# Fitting a minibinder to a greasy patch with a charged rim

How can one small protein satisfy a surface that is oily in the middle and charged at the edges? It has to cover the hydrophobic side chains without stranding their charged neighbours away from water. That was the problem posed by a largely helical site on Csm2, a CRISPR system Cms protein from Thermonema.

The target sequence: MASYKNTQNSSKGGNKKPPLKLPSGPIDQWKEEALIECSEELAKRSKDVKTNQLRNFFSAVLRIKTDFAASGKYEDVHLALLMLKPKLAYAAGRNEDVGNFADDMREVVEATLKAGNEEGLKRFFLFVESVVAYHKCYGSDN

The starting binder, 91 residues long: MTRLERFEKALDAGDLEGLMDVLRDYMAEYRASGGSDERLYRILRMLVRELFEIAEALAPKLTPEERAELERQRREIREIEEEAERLHRAN

Backbone model:
Amino acid sequence: MASYKNTQNSSKGGNKKPPLKLPSGPIDQWKEEALIECSEELAKRSKDVKTNQLRNFFSAVLRIKTDFAASGKYEDVHLALLMLKPKLAYAAGRNEDVGNFADDMREVVEATLKAGNEEGLKRFFLFVESVVAYHKCYGSDN
Amino acid sequence: MTRLERFEKALDAGDLEGLMDVLRDYMAEYRASGGSDERLYRILRMLVRELFEIAEALAPKLTPEERAELERQRREIREIEEEAERLHRAN
Repeated sequence: MASYKNTQNSSKGGNKKPPLKLPSGPIDQWKEEALIECSEELAKRSKDVKTNQLRNFFSAVLRIKTDFAASGKYEDVHLALLMLKPKLAYAAGRNEDVGNFADDMREVVEATLKAGNEEGLKRFFLFVESVVAYHKCYGSDN
Repeated sequence: MTRLERFEKALDAGDLEGLMDVLRDYMAEYRASGGSDERLYRILRMLVRELFEIAEALAPKLTPEERAELERQRREIREIEEEAERLHRAN
């Protein structure tokens, strides 16, 4: 029986970054200012991560956004949102430089799942889009 | 335990066979609808796509025995996809 492994097993080494500080609770309860500030901080911490290392993740987020725009219902994209977790794990498995980003972003996905509603999804899309925008400011694609 | 809870648990465990069990449950429900439930059809299409992507990601890292099992799993996913499409076209 073939199975994949969740690659979120933490390294116990001393080089792991501390987790990104996020607001508690579901993402729809975060203050908008905190959401933007956290997205900027994630982009800064991830300036050395190249966006093509996360292509499958970002493509999946875009597909979720498109499907949500068509239906307006959280339940229609709920499973696709869950599937973001293995996509992050696979990216981290291919390149350990992605590992801290994947851990931090997975917590944001979890906060979105906890919200379980349309407002939470809109905030998730804003967060991801803000990370990408800030990464263009701070990031080094070389 | 709900279907979504089973799905999330299988995801967290990296358990492709467990994910396939959930796919089978959705297919059984779609089959019971006679192919008339468009929401279930969209869910099935999305799940099939995602499970093929997982299988593709696993393949390079497998022993020959594990790869043979993965090929059996891929075949079953393909058969479910084909059955769902046939049922959908009949409606």

The binder lay with helices 1 and 3 against the target's Leu79, Leu82, Met83 and Pro86, with the target's Arg63, Asp76, Lys85 and Lys87 nearby. Each step made two swaps in the binder and was compared with the parent, the best design up to then. All structures and binding effects here were computed, and only experiments could confirm them.

## 1. Leu16→Glu and Glu53→Lys

Leu16, in helix 2, only grazed the target's Ala2, while Glu53, in helix 3, formed a salt bridge with the target's Lys87. The predicted effect was strongly negative. No reliable pose emerged. Turning an attraction to Lys87 into a repulsion was a plausible cause, though the new charge at position 16 may have contributed.

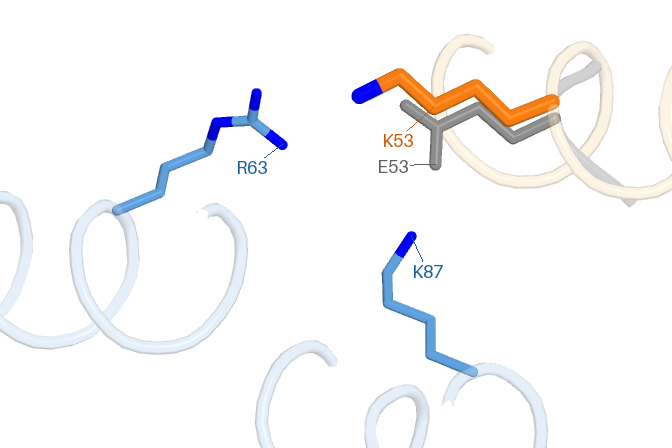
Glu53→Lys near the target's Arg63 and Lys87, overlaid on the parent's pose, with the old side chain gray, the new one orange and target residues blue. Throughout, dashed lines are the polar contacts of just the one model drawn; the text follows the consensus of the predictions, so the two can differ.

## 2. Asp12→Leu and Gln73→Lys

Asp12, in helix 1, paired with the target's Lys85, and Gln73, in helix 4, brushed the target's Met1 and Ala2. This variant scored below the parent, and its placement was uncertain. Leucine cannot balance a lysine's charge, which may explain some of the loss.

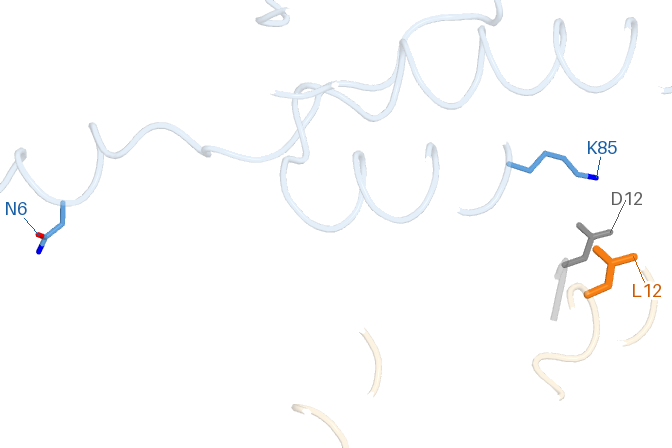
Asp12→Leu with the target's Asn6 and Lys85.

## 3. Asp12→Asn and Glu38→Lys

Here the same partner of the target's Lys85 was swapped along with Glu38, a helix 3 residue without lasting target contact. The design was less likely to bind, by the model, and had no dependable pose. Asparagine keeps aspartate's size but drops its charge, suggesting that the charge helped this parent, although Lys38 clouded the comparison.

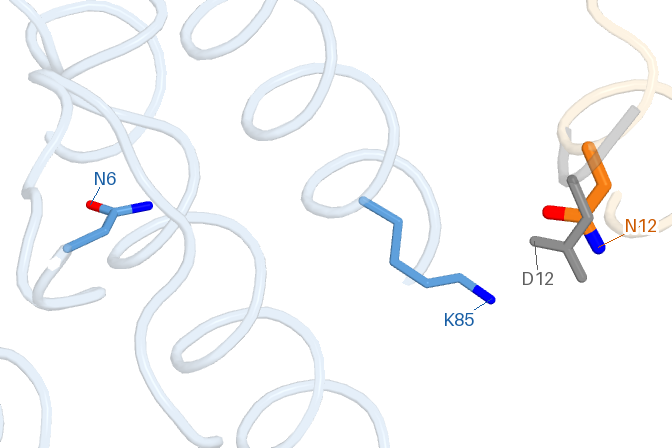
Asp12→Asn beside the target's Asn6 and Lys85.

## 4. Gly14→Phe and Glu66→Tyr

Gly14, in the loop after helix 1, made a backbone-to-backbone hydrogen bond with the target's Tyr4. Glu66, in helix 4, hardly reached the target's Ala2. The result was a predicted loss. Phe14 rested against the target's Asn6, Ala89 and Tyr90, and Tyr66 against its Met1, but the hydrogen bond was gone. Perhaps the loop needed glycine's backbone freedom more than added packing.

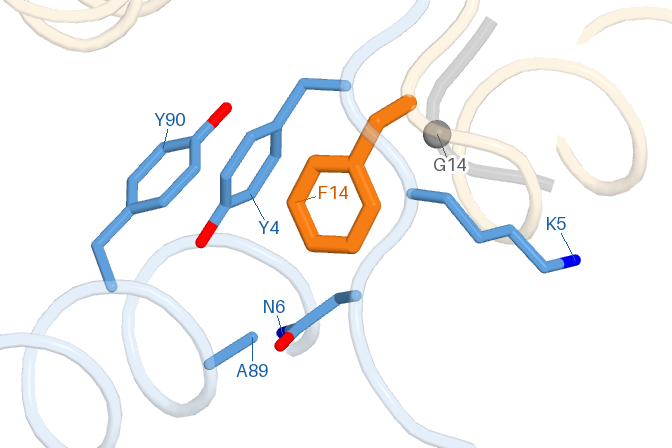
Gly14→Phe among the target's Tyr4, Lys5, Asn6, Ala89 and Tyr90.

## 5. Ala13→Gly and Glu50→Ala

Ala13, in helix 1, had no regular partner on the target. Glu50, in helix 3, bridged the target's Arg63 and Lys87 and leaned on its Met83. The swaps were predicted to impair binding severely, and the model could not settle on a pose. Alanine can make neither salt bridge, and glycine may also have loosened the end of helix 1.

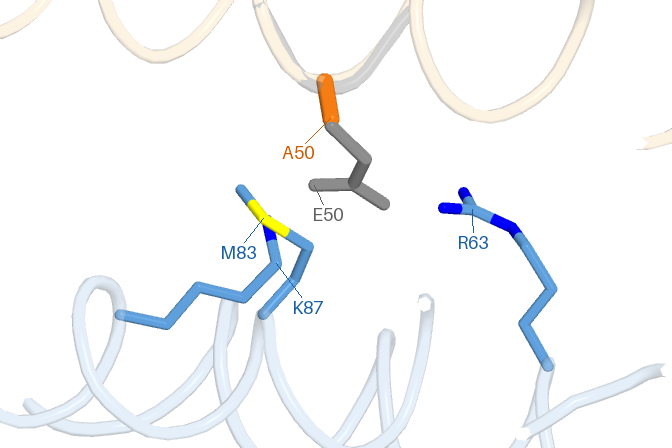
Glu50→Ala, overlaid on the parent's pose, with the target's Arg63, Met83 and Lys87.

## 6. Leu4→Ala and Ala57→Met

Leu4, in helix 1, lay against the target's His78 and Leu79, and Ala57, in helix 3, against its Tyr90. The pair brought a predicted gain, and both swaps passed into the new parent. Ala4 kept only His78, while Met57 stayed on Tyr90, which the binder's Ile54 no longer touched. Methionine's long, flexible chain may have covered the aromatic ring better, but neither swap was tried alone.

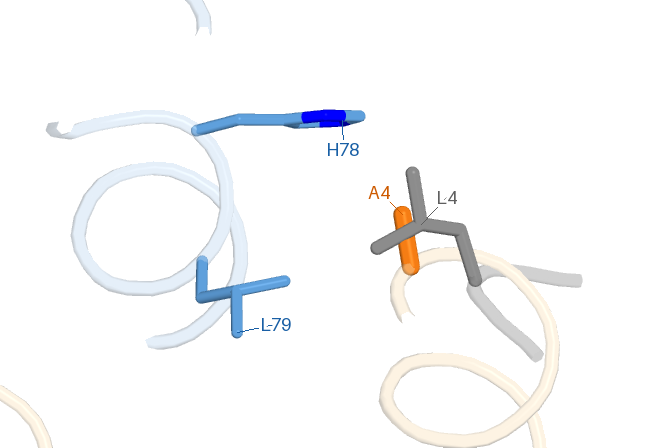
Leu4→Ala next to the target's His78 and Leu79.

## 7. Met20→Leu and Asp37→Ser

Neither Met20, in helix 2, nor Asp37, in the loop before helix 3, consistently touched the target. Predicted binding was essentially unchanged, so the parent stayed. The new residues also remained clear of the target, which probably explained the tolerance. The binder's Leu11 picked up a contact with the target's Tyr4, to no evident benefit.

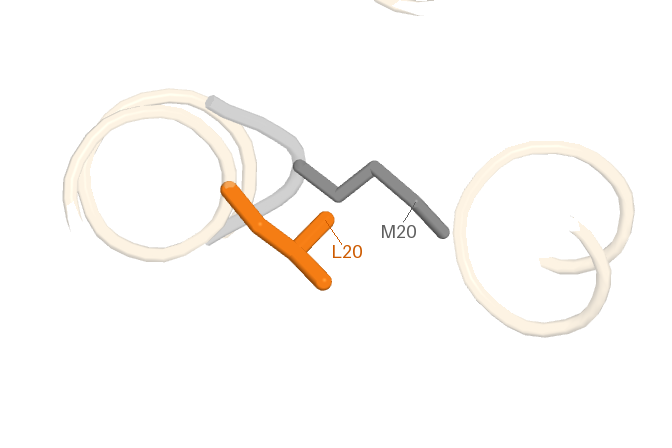
Met20→Leu, with no target residue near enough to show.

## 8. Phe7→Leu and Lys61→Leu

Phe7, in helix 1, spanned the target's Leu79 and Met83, whereas Lys61, in the loop after helix 3, stood apart from the interface. The predicted effect was negative. Leu7 reached only Leu79, the binder's Tyr26 lost touch with that same residue, and Leu61 found no partner. The smaller side chain at position 7 probably left the hydrophobic patch less well covered.

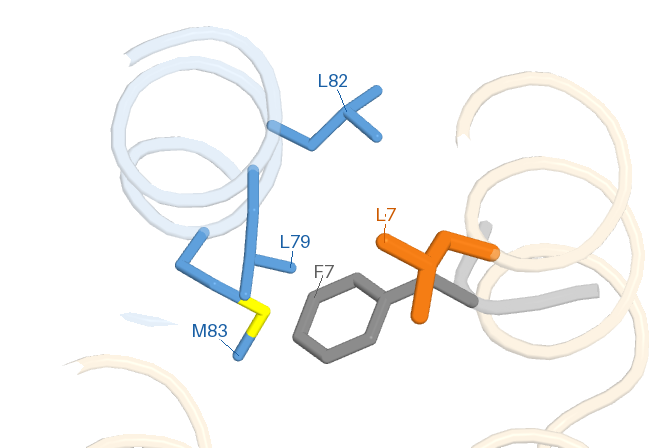
Phe7→Leu with the target's Leu79, Leu82 and Met83.

## 9. Arg49→Lys and Lys61→Phe

Arg49, in helix 3, lay against the target's Arg63 despite their like charges, and Lys61 had no stable target contact. This design scored far below the parent and yielded no trustworthy pose. Arginines can stack their flat guanidinium groups, which lysine cannot imitate. That might have mattered, as might exposing a phenylalanine on a loop.

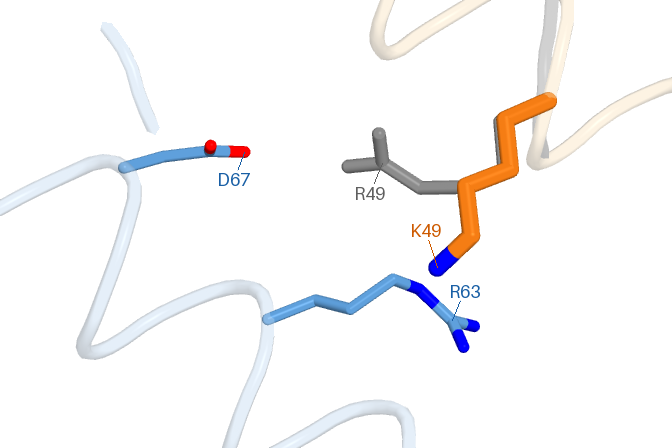
Arg49→Lys, overlaid on the parent's pose, near the target's Arg63 and Asp67.

## 10. Glu8→Ile and Met57→Gln

Glu8, in helix 1, rested on the target's Leu82 and formed a salt bridge with its Lys85. Met57 sat on the target's Tyr90. A large predicted loss followed, with the binder's position left in doubt. Either swap could have been responsible, since one removed a charge partner and the other put a polar amide at a hydrophobic contact.

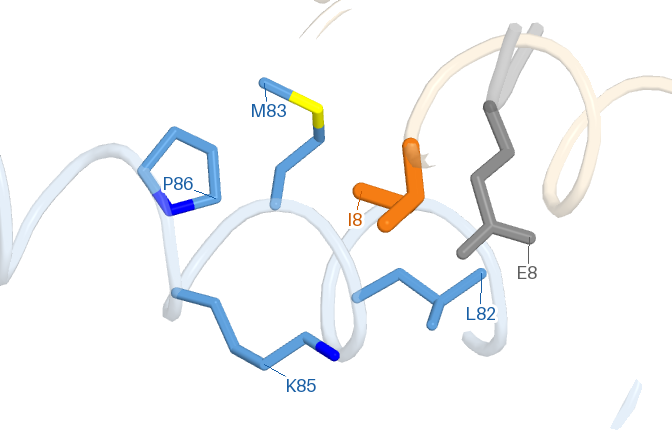
Glu8→Ile with the target's Leu82, Met83, Lys85 and Pro86.

## 11. Glu8→Tyr and Arg49→Phe

Aromatic rings replaced Glu8, which touched the target's Leu82 and Lys85, and Arg49, which touched its Arg63. By the model, the variant was much less likely to bind. No convincing pose was found. Rings can interact favorably with positive side chains, but here they apparently could not stand in for the long, charged originals.

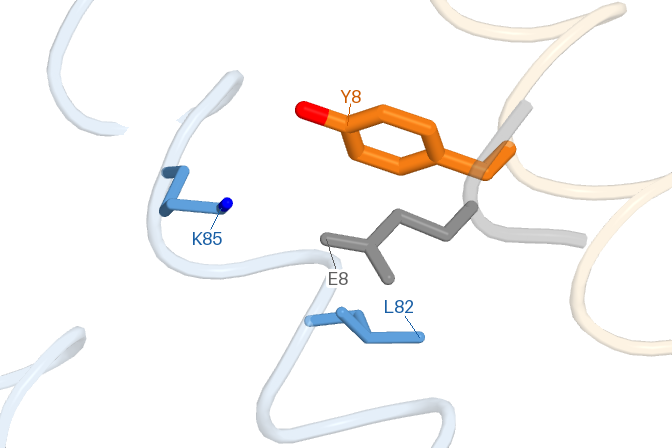
Glu8→Tyr beside the target's Leu82 and Lys85.

## 12. Glu8→Ile and Ala13→Phe

This step changed two helix 1 residues: Glu8, at the target's Leu82 and Lys85, and Ala13, which lacked a steady partner. It was predicted to impair binding greatly, and the pose was unresolved. Isoleucine at position 8 had now fared badly with two different companions, pointing toward its missing charge or its branched shape, which is less comfortable in a helix.

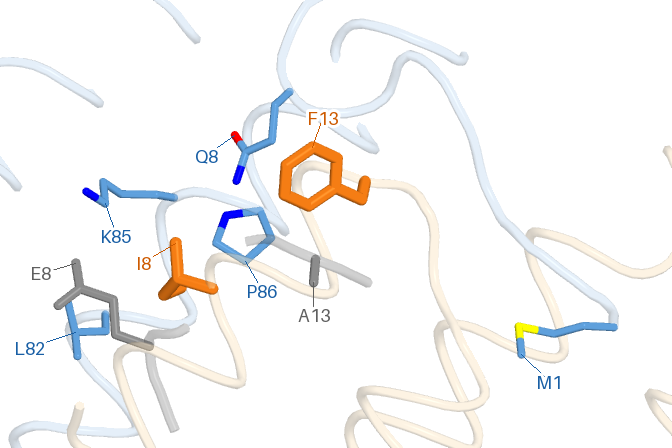
Glu8→Ile and Ala13→Phe with the target's Met1, Gln8, Leu82, Lys85 and Pro86.

## 13. Glu8→Phe and Ile54→Met

Glu8 contacted the target's Leu82 and Lys85, and Ile54, in helix 3, contacted its Met83. The variant scored well below the parent, without a credible pose. Methionine preserved the hydrophobic character of position 54, making the loss of glutamate the likelier culprit, though this was not isolated.

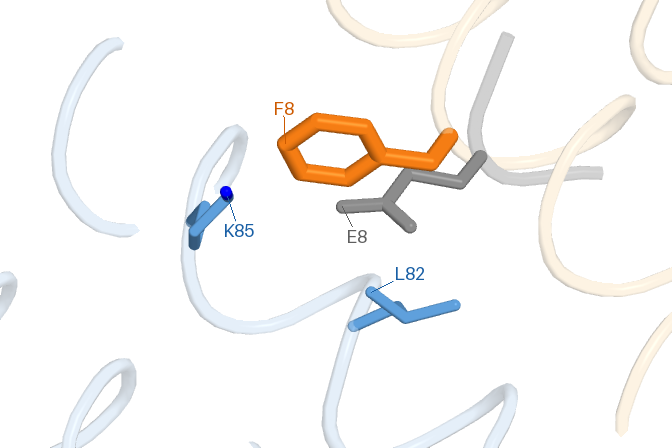
Glu8→Phe near the target's Leu82 and Lys85.

## 14. Phe7→Leu and Glu53→Ser

Phe7 covered the target's Leu79 and Met83, while Glu53 paired with its Lys87. The predicted loss was large, and the model placed the binder with little confidence. Leu7 had accompanied a milder loss in step 8, so removing the salt bridge probably added to the damage, consistent with step 1.

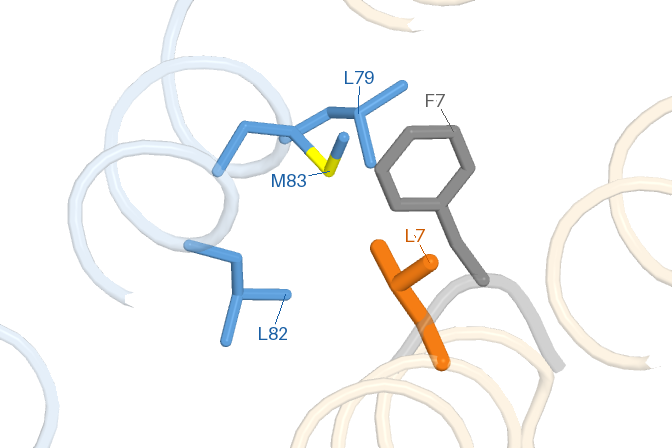
Phe7→Leu facing the target's Leu79, Leu82 and Met83.

## 15. Met46→Leu and Arg49→Glu

In this parent, Met46 lay on the target's Ala80, one helical turn from Arg49 and its contact with the target's Arg63. The swaps were predicted to impair binding. Leu46 kept Ala80, and Glu49 did form a salt bridge with Arg63, but the packing shifted. The binder's Leu47 gained the target's Met83 and Met57 gained its Tyr4, while Leu11 lost the target's Leu82 and Met83, and Ile54 lost Met83. The new ion pair seemingly could not pay for that disturbance.

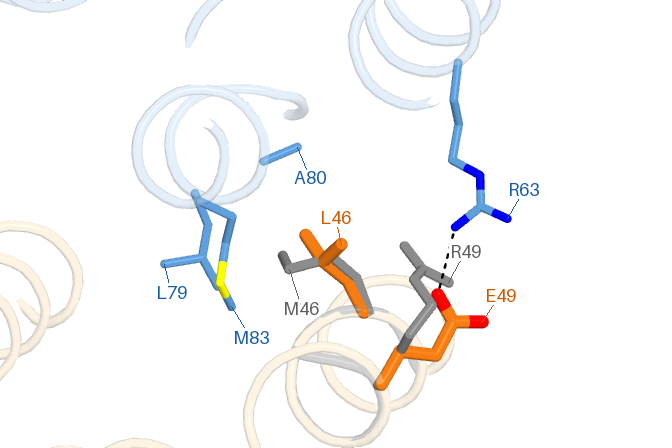
Met46→Leu and Arg49→Glu with the target's Arg63, Leu79, Ala80 and Met83, the parent overlaid on the new pose.

## 16. Glu8→Phe and Arg49→Lys

These swaps revisited Glu8, against the target's Leu82 and Lys85, and Arg49, against its Arg63. The predicted effect was sharply negative, and no firm pose appeared. Each swap had already featured in a large loss, so their shares could not be separated.

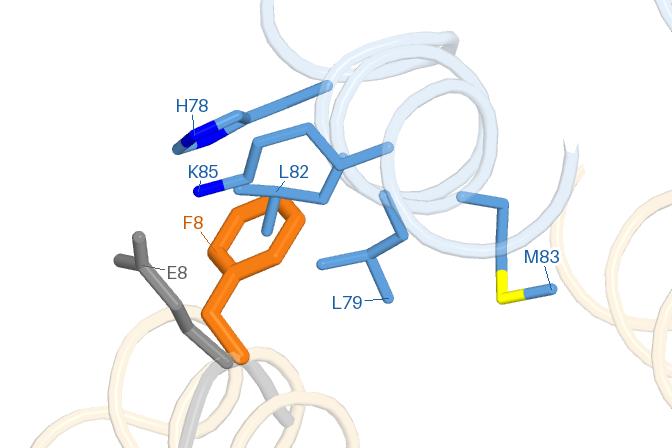
Glu8→Phe, overlaid on the parent's pose, with the target's His78, Leu79, Leu82, Met83 and Lys85.

## 17. Asp12→Glu and Arg42→Leu

By now Asp12 had no persistent target contact, and Arg42, in helix 3, just skimmed the target's Asp76. The design was less likely to bind, by the model. Glu12 found no partner, Leu42 grazed the target's Ala70, and the binder's Tyr26 came off the target's Leu79. These small changes did not clearly explain the result, though losing a positive charge near Asp76 may have counted.

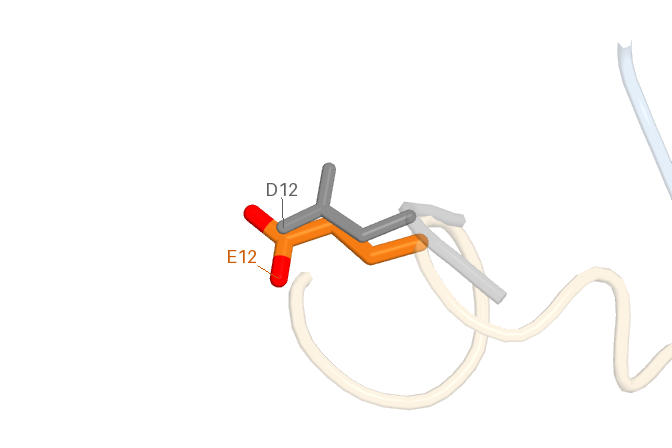
Asp12→Glu, with no target residue close enough to draw.

## 18. Ile43→Leu and Ile54→Tyr

Both positions were in helix 3, where Ile43 made no steady target contact and Ile54 rested on the target's Met83. The variant scored far above the parent, and both swaps were kept. Tyr54 stretched across the target's Met83 and Pro86, while Leu43 stayed off the interface. The binder's Met57 also reached Pro86, Glu50 regained its salt bridge with the target's Arg63, and Arg39 settled against the target's Lys73, although Tyr26 left the target's Leu79. Aromatic rings sit well against methionine and proline, so tyrosine was the likelier source of the gain, but leucine may have helped by steadying the helix.

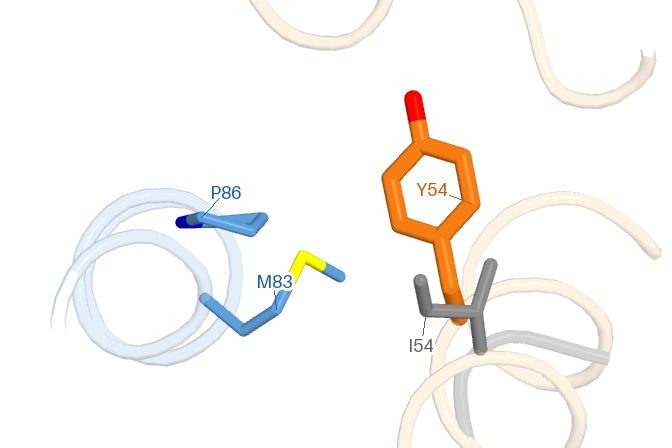
Ile54→Tyr with the target's Met83 and Pro86.

## What this target wanted

The best design came from step 18 and carried Leu4→Ala, Ile43→Leu, Ile54→Tyr and Ala57→Met. It scored far above the starting binder, with a confidently modelled interface.

The final sequence: MTRAERFEKALDAGDLEGLMDVLRDYMAEYRASGGSDERLYRLLRMLVRELFEYAEMLAPKLTPEERAELERQRREIREIEEEAERLHRAN

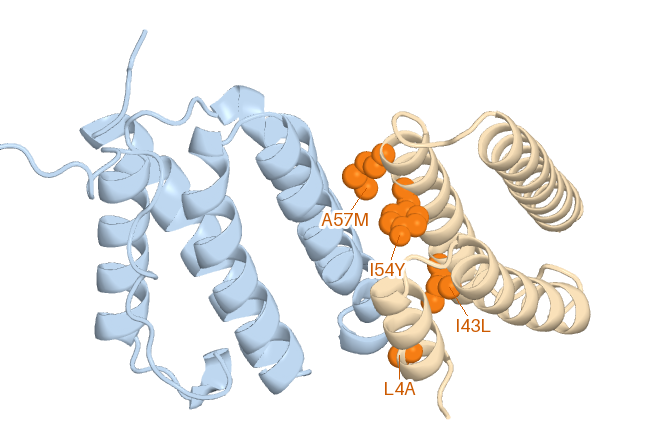
The final complex, with the target pale blue, the binder pale orange and side chains that differ from the start as orange spheres.

The predictions favored broad hydrophobic cover at the center. The binder's Phe7, Leu11, Met46 and Leu47 together covered the target's Leu79, Ala80, Leu82, Met83 and Pro86. An aromatic residue at binder position 54 and methionine at 57 extended that cover toward the target's Tyr90, though each arrived with a second swap.

At the rim, the predictions favored long, charged side chains. The binder's Glu50 and Glu53 both paired with the target's Arg63 and Lys87, and its Arg39 with the target's Asp76. Every variant replacing the binder's Glu8 or Arg49 fared worse, even though the final Glu8 showed only packing on the target's Leu82 and Arg49 faced a like charge.

By these predictions, the things to avoid were shrinking the binder's Phe7, neutralizing or reversing its interface glutamates, and trading well-fitted packing for one extra salt bridge. Added bulk looked most promising where it met the target's hydrophobic surface and left the charged partners in place.